The target is a DUF6287 domain-containing protein from Streptococcus.

Target sequence: MDINAIKNGDFSSIEGKWSNGHGGEDLVFSKDGLIAPEKFKVDLAESEIVNEFLRARYSGPSFGVFIQFIPAGVRIPDETSMDGLISDASDISKDRILYRASFPVHNKPEQFLYRVD

Starting binder sequence: MIKFYRGNFWVEVDPNDEDALKEFVIDLFRFLGNKEVVEKVKSMSKEELREWIKKDIAKQTDDPDIKLVLQAFQRAMNDGDYDYVLESEVLKQ

Here is the predicted structure of the unmutated complex.
Amino acid sequence: MDINAIKNGDFSSIEGKWSNGHGGEDLVFSKDGLIAPEKFKVDLAESEIVNEFLRARYSGPSFGVFIQFIPAGVRIPDETSMDGLISDASDISKDRILYRASFPVHNKPEQFLYRVD
Amino acid sequence: MIKFYRGNFWVEVDPNDEDALKEFVIDLFRFLGNKEVVEKVKSMSKEELREWIKKDIAKQTDDPDIKLVLQAFQRAMNDGDYDYVLESEVLKQ
């Protein structure tokens, strides 16, 4: 996963299908961006590289959230919540995608999307 | 127009446009992976959908951010107060 290239509009490194395997909607990318779901897009206009991963907006017609592109080897930093410390529970050896609303969810391995064939 | 902004999550939909309401609900629950709700909503009449949104939509998710926004959406639909904006600073730090 090449997050600098993605930030500049080149999605080639993430081309293909991404899934969490738990019933969430799959993502399909081409070199030029998101192609499925058709109603949604990745908006790079205010995107940022933070903590060595890319954060952008995932926007549909009526709602949106942040989307995070996290390279293999990059750990999502711990966050403190009312329920304690939220630590990265993903497979850190793999490239992965995670949505972000207001509350951290990176302690929930089922929330991460991984490349599938 | 109903507008809810909660940090990194936003919703904008016209509550008087039943087609837009239906698409919003389908798109949201497909995103959340709730195929049961998606199929249920597809089979609803306009009247059934409006009543279901007013009473039941927030019960369909355990995601705390989404549930909170849907509860505000339910309240707006029940009260007829569509100029309500929900903002939250929770995500900032």

All structures and binding outcomes described here come from computational prediction, and none from measurement.

## Mutant 1: R6Y and D27F

Binder Arg6, in the first strand, makes a backbone hydrogen bond to target Ser102, while Asp27, in the first helix, forms a salt bridge with target Lys39. Mutating both is predicted to diminish binding sharply, and the starting design remains the incumbent.

Tyr6 only grazes Ser102, and Phe27 lies against target Tyr58, Phe63, Val65 and Tyr99. The pose shifts, and binder Phe9 and Leu28 lose contact with Phe63. The new ring may compete for the patch that binder Phe31 already covers, although either mutation could be responsible.

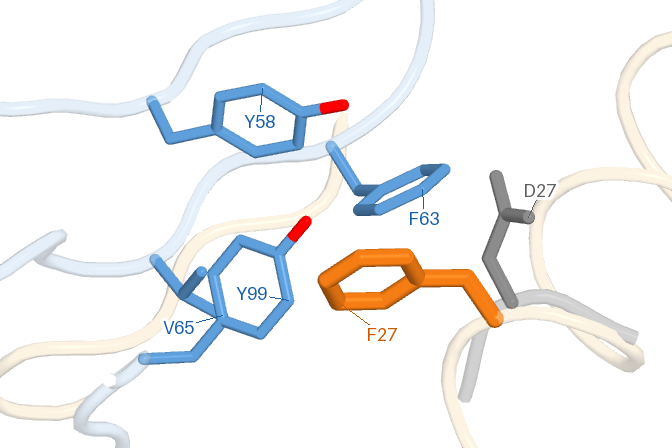
D27F near target Tyr58, Phe63, Val65 and Tyr99, with the old binder overlaid on the new pose, the old side chain gray, the new one orange and target residues blue. Each close-up shows one of several predicted models, with close polar atoms joined by dashes; a bond that most other predictions lack is treated as absent in the text.

## Mutant 2: W10M

Trp10, in the binder's second strand, rests on target Ser59, Ser62, Phe63 and Gly64 and pairs with the Gly64 backbone. Methionine here is predicted to diminish binding and is not kept.

Met10 preserves the backbone pairing but packs only against Gly64. A slender, flexible chain probably covers this surface less well than the broad indole ring.

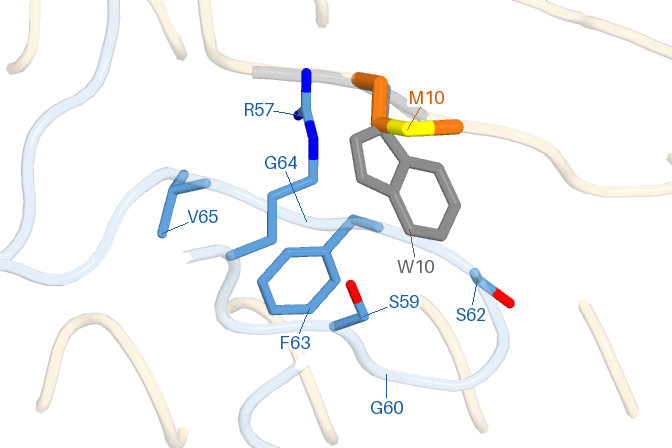
W10M beside target Ser59, Ser62, Phe63 and Gly64.

## Mutant 3: V90K

Val90 sits in a loop near the binder's C terminus and has no persistent contact with the target. V90K is predicted to boost binding, and this mutant becomes the incumbent.

Lys90 makes no lasting contact either, so the interface does not explain the gain. Lysine may simply suit the binder's own surface better.

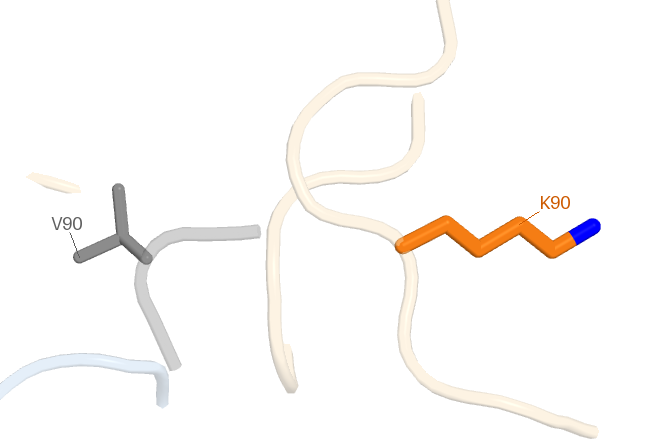
V90K, with the old binder overlaid on the new pose and no target residue near enough to draw.

## Mutant 4: W10Y

Binder Trp10, which covers target Ser59 and Ser62 through Gly64, is replaced by a smaller aromatic residue. The mutation is predicted to diminish binding greatly, leaving the incumbent in place.

Tyr10 packs against target Arg57, Phe63 and Gly64, hydrogen-bonds to Ser59 and retains the backbone pairing. It no longer covers Ser62, and binder Asp27 stops packing against target Lys39. These modest differences do not readily account for so large a loss.

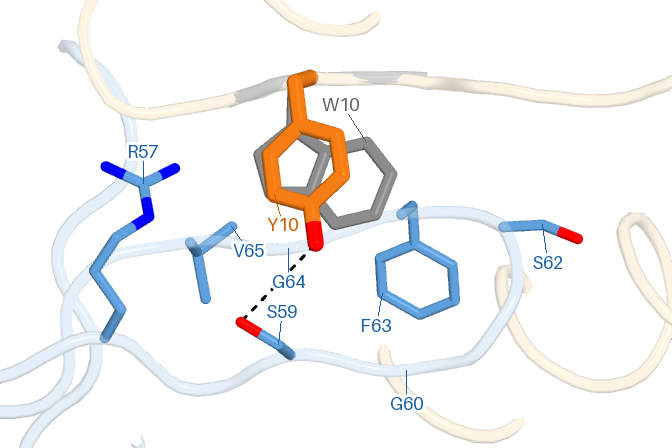
W10Y beside target Arg57, Ser59, Phe63 and Gly64.

## Mutant 5: E12M

Glu12, in the binder's second strand, pairs with target Ser62 backbone to backbone. The change to methionine is predicted to diminish binding and is discarded.

Met12 makes the same bond, so the contacts offer no explanation. One possibility is that a hydrophobic side chain with nothing to pack against is less suitable than a charged one.

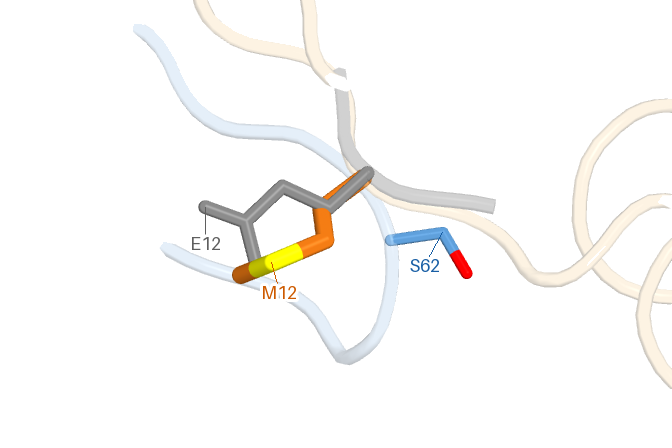
E12M next to target Ser62.

## Mutant 6: N8Y and V11I

Asn8, in the loop between the binder's first two strands, packs against target Phe66 and Ala101 and hydrogen-bonds to Ala101 and Ser102. Binder Val11, in the second strand, only brushes target Ser62 and Phe63. Together the mutations are predicted to diminish binding, and neither is retained.

Tyr8 contacts target Phe66, Arg100 and Ala101 without the hydrogen bonds, while Ile11 remains peripheral. A bulky ring may fit this turn poorly, but its effect cannot be separated from that of V11I.

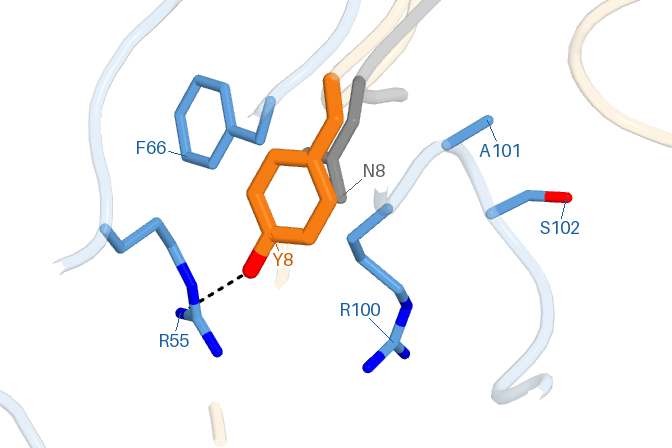
N8Y among target Phe66, Arg100, Ala101 and Ser102.

## Mutant 7: D65V

Asp65, in the binder's fourth helix, lies against the target loop from Ala101 to Phe103, hydrogen-bonding to Ser102 and to the backbone of Ser102 and Phe103. Valine is predicted to diminish binding, so aspartate stays.

Val65 still touches Ser102 and Phe103, but its side chain cannot accept hydrogen bonds. The loop probably loses polar partners and gains nothing in exchange.

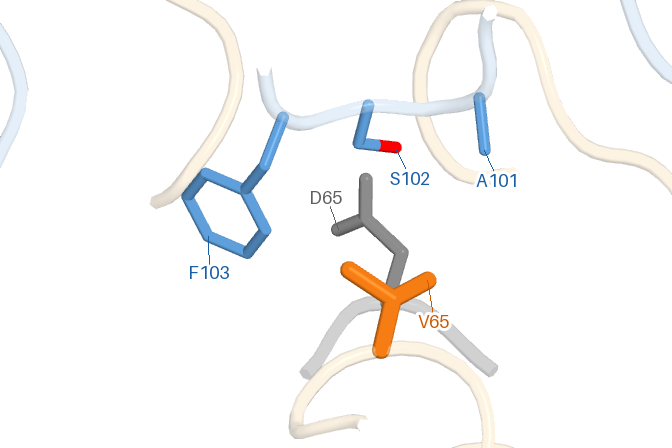
D65V against target Ala101, Ser102 and Phe103.

## Mutant 8: G7E and D65L

Binder Gly7, in the loop between the first two strands, makes slight contact with target Ser102, and Asp65 holds the same target loop through hydrogen bonds. This pair is predicted to leave binding essentially unchanged, and the incumbent stands.

Leu65 makes only a backbone hydrogen bond to Ser102. Glu7, however, packs against target Phe66 and bonds through its backbone to Arg57, while binder Asp63 and Ile66 reach target Ser102 and Ala101, respectively. These additions may offset the missing aspartate and the lost bond between binder Asn8 and Ala101.

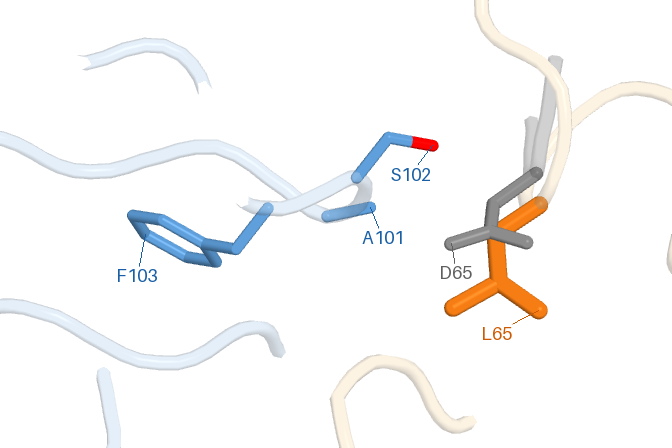
D65L against target Ala101, Ser102 and Phe103.

## Mutant 9: N8G

This mutation removes the side chain of binder Asn8, which touches target Phe66 and hydrogen-bonds to the Ala101 backbone. It is predicted to boost binding, and Gly8 joins Lys90 in the incumbent.

Gly8 lies lightly against target Arg57, Gly64 through Phe66, and Arg100 through Ser102. Glycine tolerates backbone angles that strain other residues, so it may relax the turn and ease its fit in a confined space. That would also agree with the result for Tyr8.

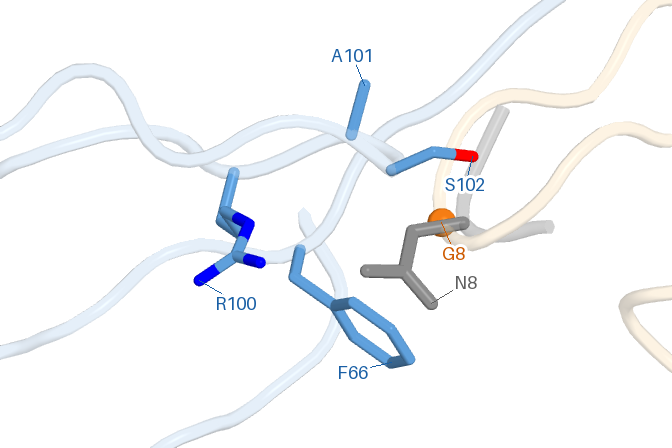
N8G among target Phe66, Arg100, Ala101 and Ser102.

## Mutant 10: L28Y and K35M

Leu28, in the binder's first helix, packs against target Phe63, whereas Lys35, in the second helix, has no sustained target contact. The double mutant is predicted to diminish binding severely and is set aside.

Tyr28 still meets Phe63, and Met35 stays clear of the target. Binder Phe31 gains target Arg100, but binder Phe9, Pro64 and Asp65 lose target Val65, Phe103 and Ala101, respectively. The larger tyrosine may disturb neighboring packing, though K35M could contribute.

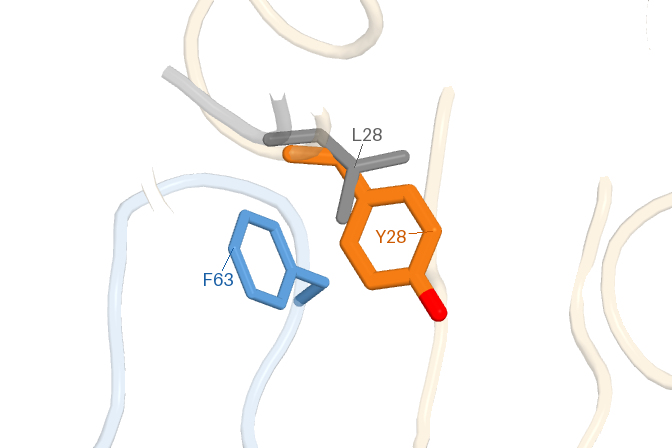
L28Y next to target Phe63.

## Mutant 11: D27N

Binder Asp27 packs against target Lys39 and pairs with its positive charge. Asparagine, similar in shape but neutral, is predicted to diminish binding and is not adopted.

Asn27 touches target Phe40 instead, and the salt bridge disappears. With size nearly constant, the result suggests that the negative charge matters, consistent with the loss of the same bridge in mutant 1.

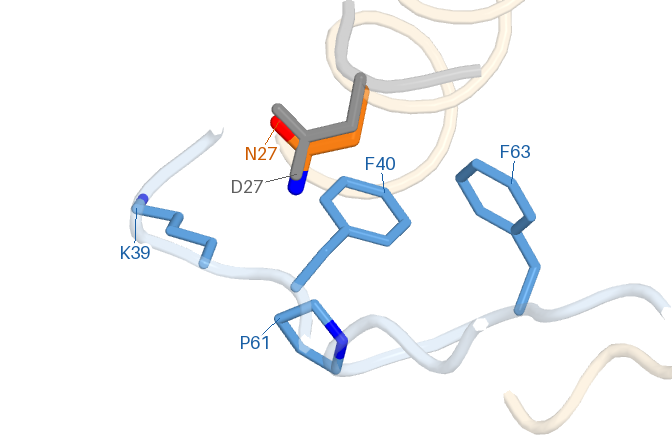
D27N near target Lys39, Phe40, Pro61 and Phe63.

## Mutant 12: F4I and W10Y

Phe4, in the binder's first strand, makes no regular target contact, while Trp10 covers target Ser59 and Ser62 through Gly64. The combination is predicted to boost binding, and both mutations enter the incumbent.

Ile4 remains off the interface, and Tyr10 makes the same contacts as in mutant 4. Binder Gly8 now forms backbone hydrogen bonds to target Arg57 and Ala101, and binder Arg6 packs against target Ser102, although Asp65 gives up a bond to that serine. Tyrosine's value evidently depends on its surroundings. Ile4, the previously acquired Gly8, or both may let the strands settle differently around it.

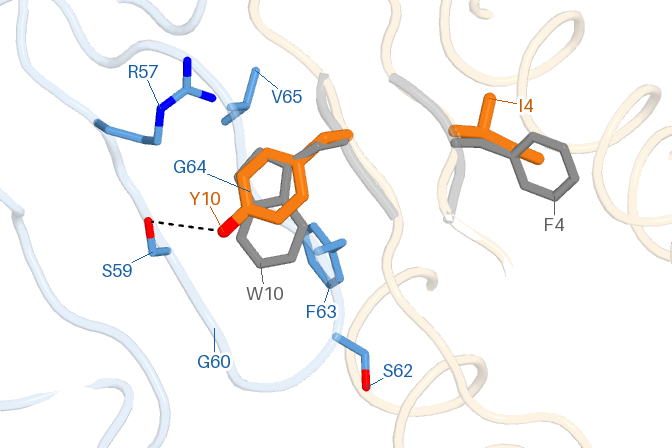
W10Y, made together with F4I, beside target Arg57, Ser59, Phe63 and Gly64.

## Mutant 13: V11T and F31Y

Binder Val11 skims target Ser62 and Phe63, and Phe31, in the first helix, nestles against target Tyr58, Phe63, Val65 and Tyr99. Adding a hydroxyl at each position is predicted to diminish binding strongly, so the incumbent is unchanged.

Thr11 and Tyr31 hydrogen-bond to the backbones of target Ser62 and Tyr99, respectively, but Tyr31 trades Tyr58 for Arg100. Binder Arg6, Gly8 and Pro64 lose contacts with the Ala101 to Phe103 loop, and binder Arg30 approaches the like-charged target Lys39. The new bonds probably fail to repay this disturbance, whichever mutation causes it.

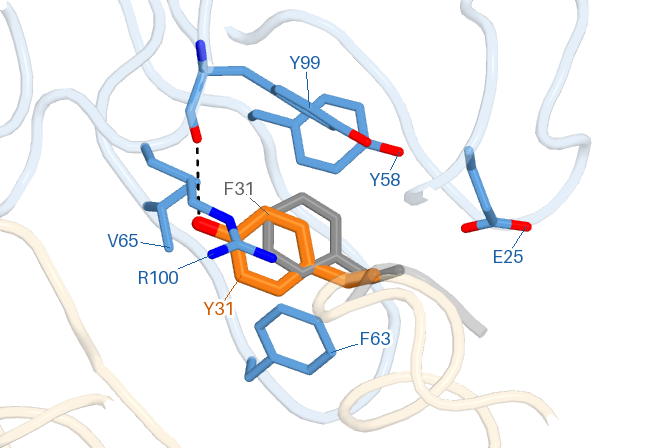
F31Y among target Tyr58, Phe63, Val65, Tyr99 and Arg100.

## Mutant 14: F24E

Phe24, in the binder's first helix, lies against target Ser62 and Phe63. Glutamate is predicted to diminish binding by a wide margin and is rejected.

Glu24 hydrogen-bonds to Ser62 but abandons Phe63, and binder Arg30 again nears target Lys39. Replacing aromatic packing with a charge beside this hydrophobic patch likely costs much more than the hydrogen bond returns.

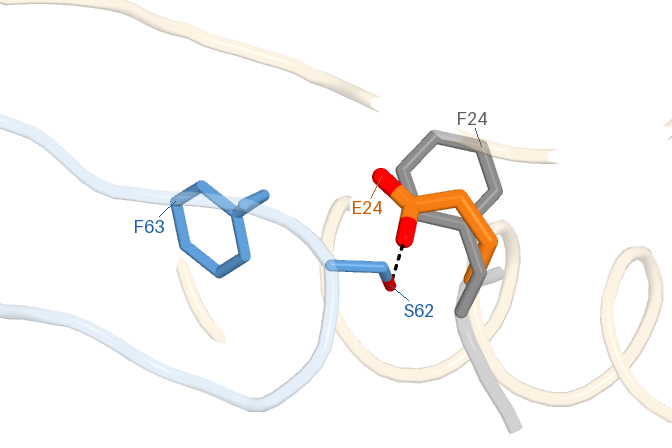
F24E next to target Ser62 and Phe63.

## Mutant 15: E12D and Q93D

Binder Glu12 pairs with the backbone of target Ser62, and the C-terminal Gln93 rests on target Phe66. The two aspartates are predicted to diminish binding, and neither is carried forward.

Asp12 keeps the backbone bond. Asp93 leaves Phe66 and forms a salt bridge with target Arg55, which binder Leu91 also touches, but it sits close to the negative target Glu48. Repulsion there, or aspartate's low strand propensity at position 12, may outweigh the bridge.

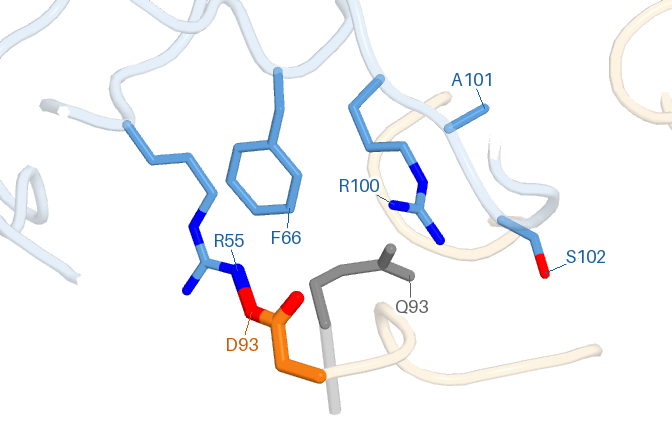
Q93D near target Arg55, Phe66 and Arg100.

## Mutant 16: Y10E

Binder Tyr10 packs against target Arg57, Phe63 and Gly64 and hydrogen-bonds to Ser59. Substituting glutamate is predicted to diminish binding, and the incumbent keeps its tyrosine.

Glu10 forms a salt bridge with Arg57 and still pairs with Gly64, but loses Ser59 and Phe63. Binder Gly8 also loses its backbone bonds to target Phe66 and Ala101. As with methionine, a flexible chain seems to cover too little of the surface.

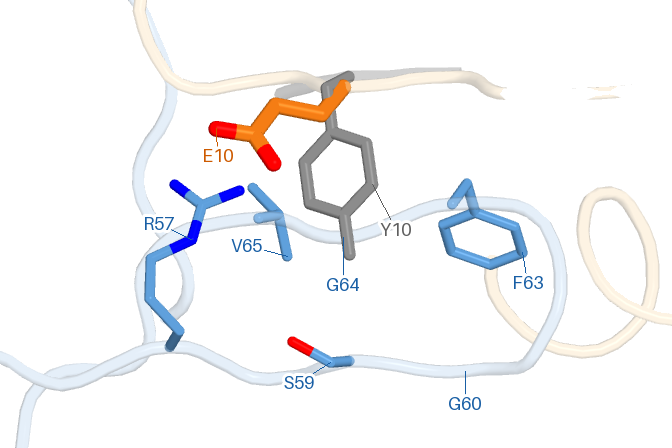
Y10E beside target Arg57, Ser59, Phe63 and Gly64.

## Final design and target preferences

The best design overall is mutant 12, which carries F4I, N8G, W10Y and V90K. Its interface is confidently modelled, and it is predicted to bind far better than the starting design.

Final binder sequence: MIKIYRGGFYVEVDPNDEDALKEFVIDLFRFLGNKEVVEKVKSMSKEELREWIKKDIAKQTDDPDIKLVLQAFQRAMNDGDYDYVLESEKLKQ

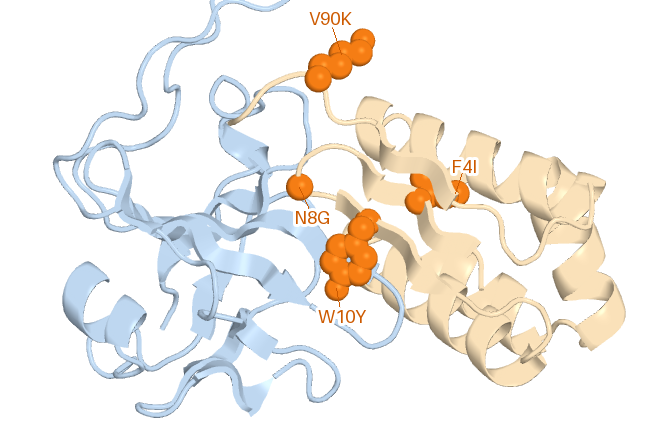
The final complex, with the target pale blue, the binder pale orange and side chains that differ from the start shown as orange spheres.

The predictions favor backbone pairing of binder positions 8, 10 and 12 with target Phe66, Gly64 and Ser62. Glycine is preferred at 8 and glutamate at 12. Position 10 favors an aromatic ring, with tyrosine succeeding only alongside Ile4 and Gly8. Binder Phe9, Phe24, Leu28 and Phe31 supply hydrophobic cover for target Phe63 and its surroundings, and designs that add bulk or polarity at 24, 28 or 31 fare much worse.

Around this center, the predictions favor acidic residues: binder Glu23 and Asp27 facing target Lys39, and Asp65 hydrogen-bonding to the Ser102 and Phe103 backbone beside binder Pro64. They disfavor neutralizing Asp27, removing Asp65 without compensating contacts, and trading aromatic packing for an isolated hydrogen bond or salt bridge.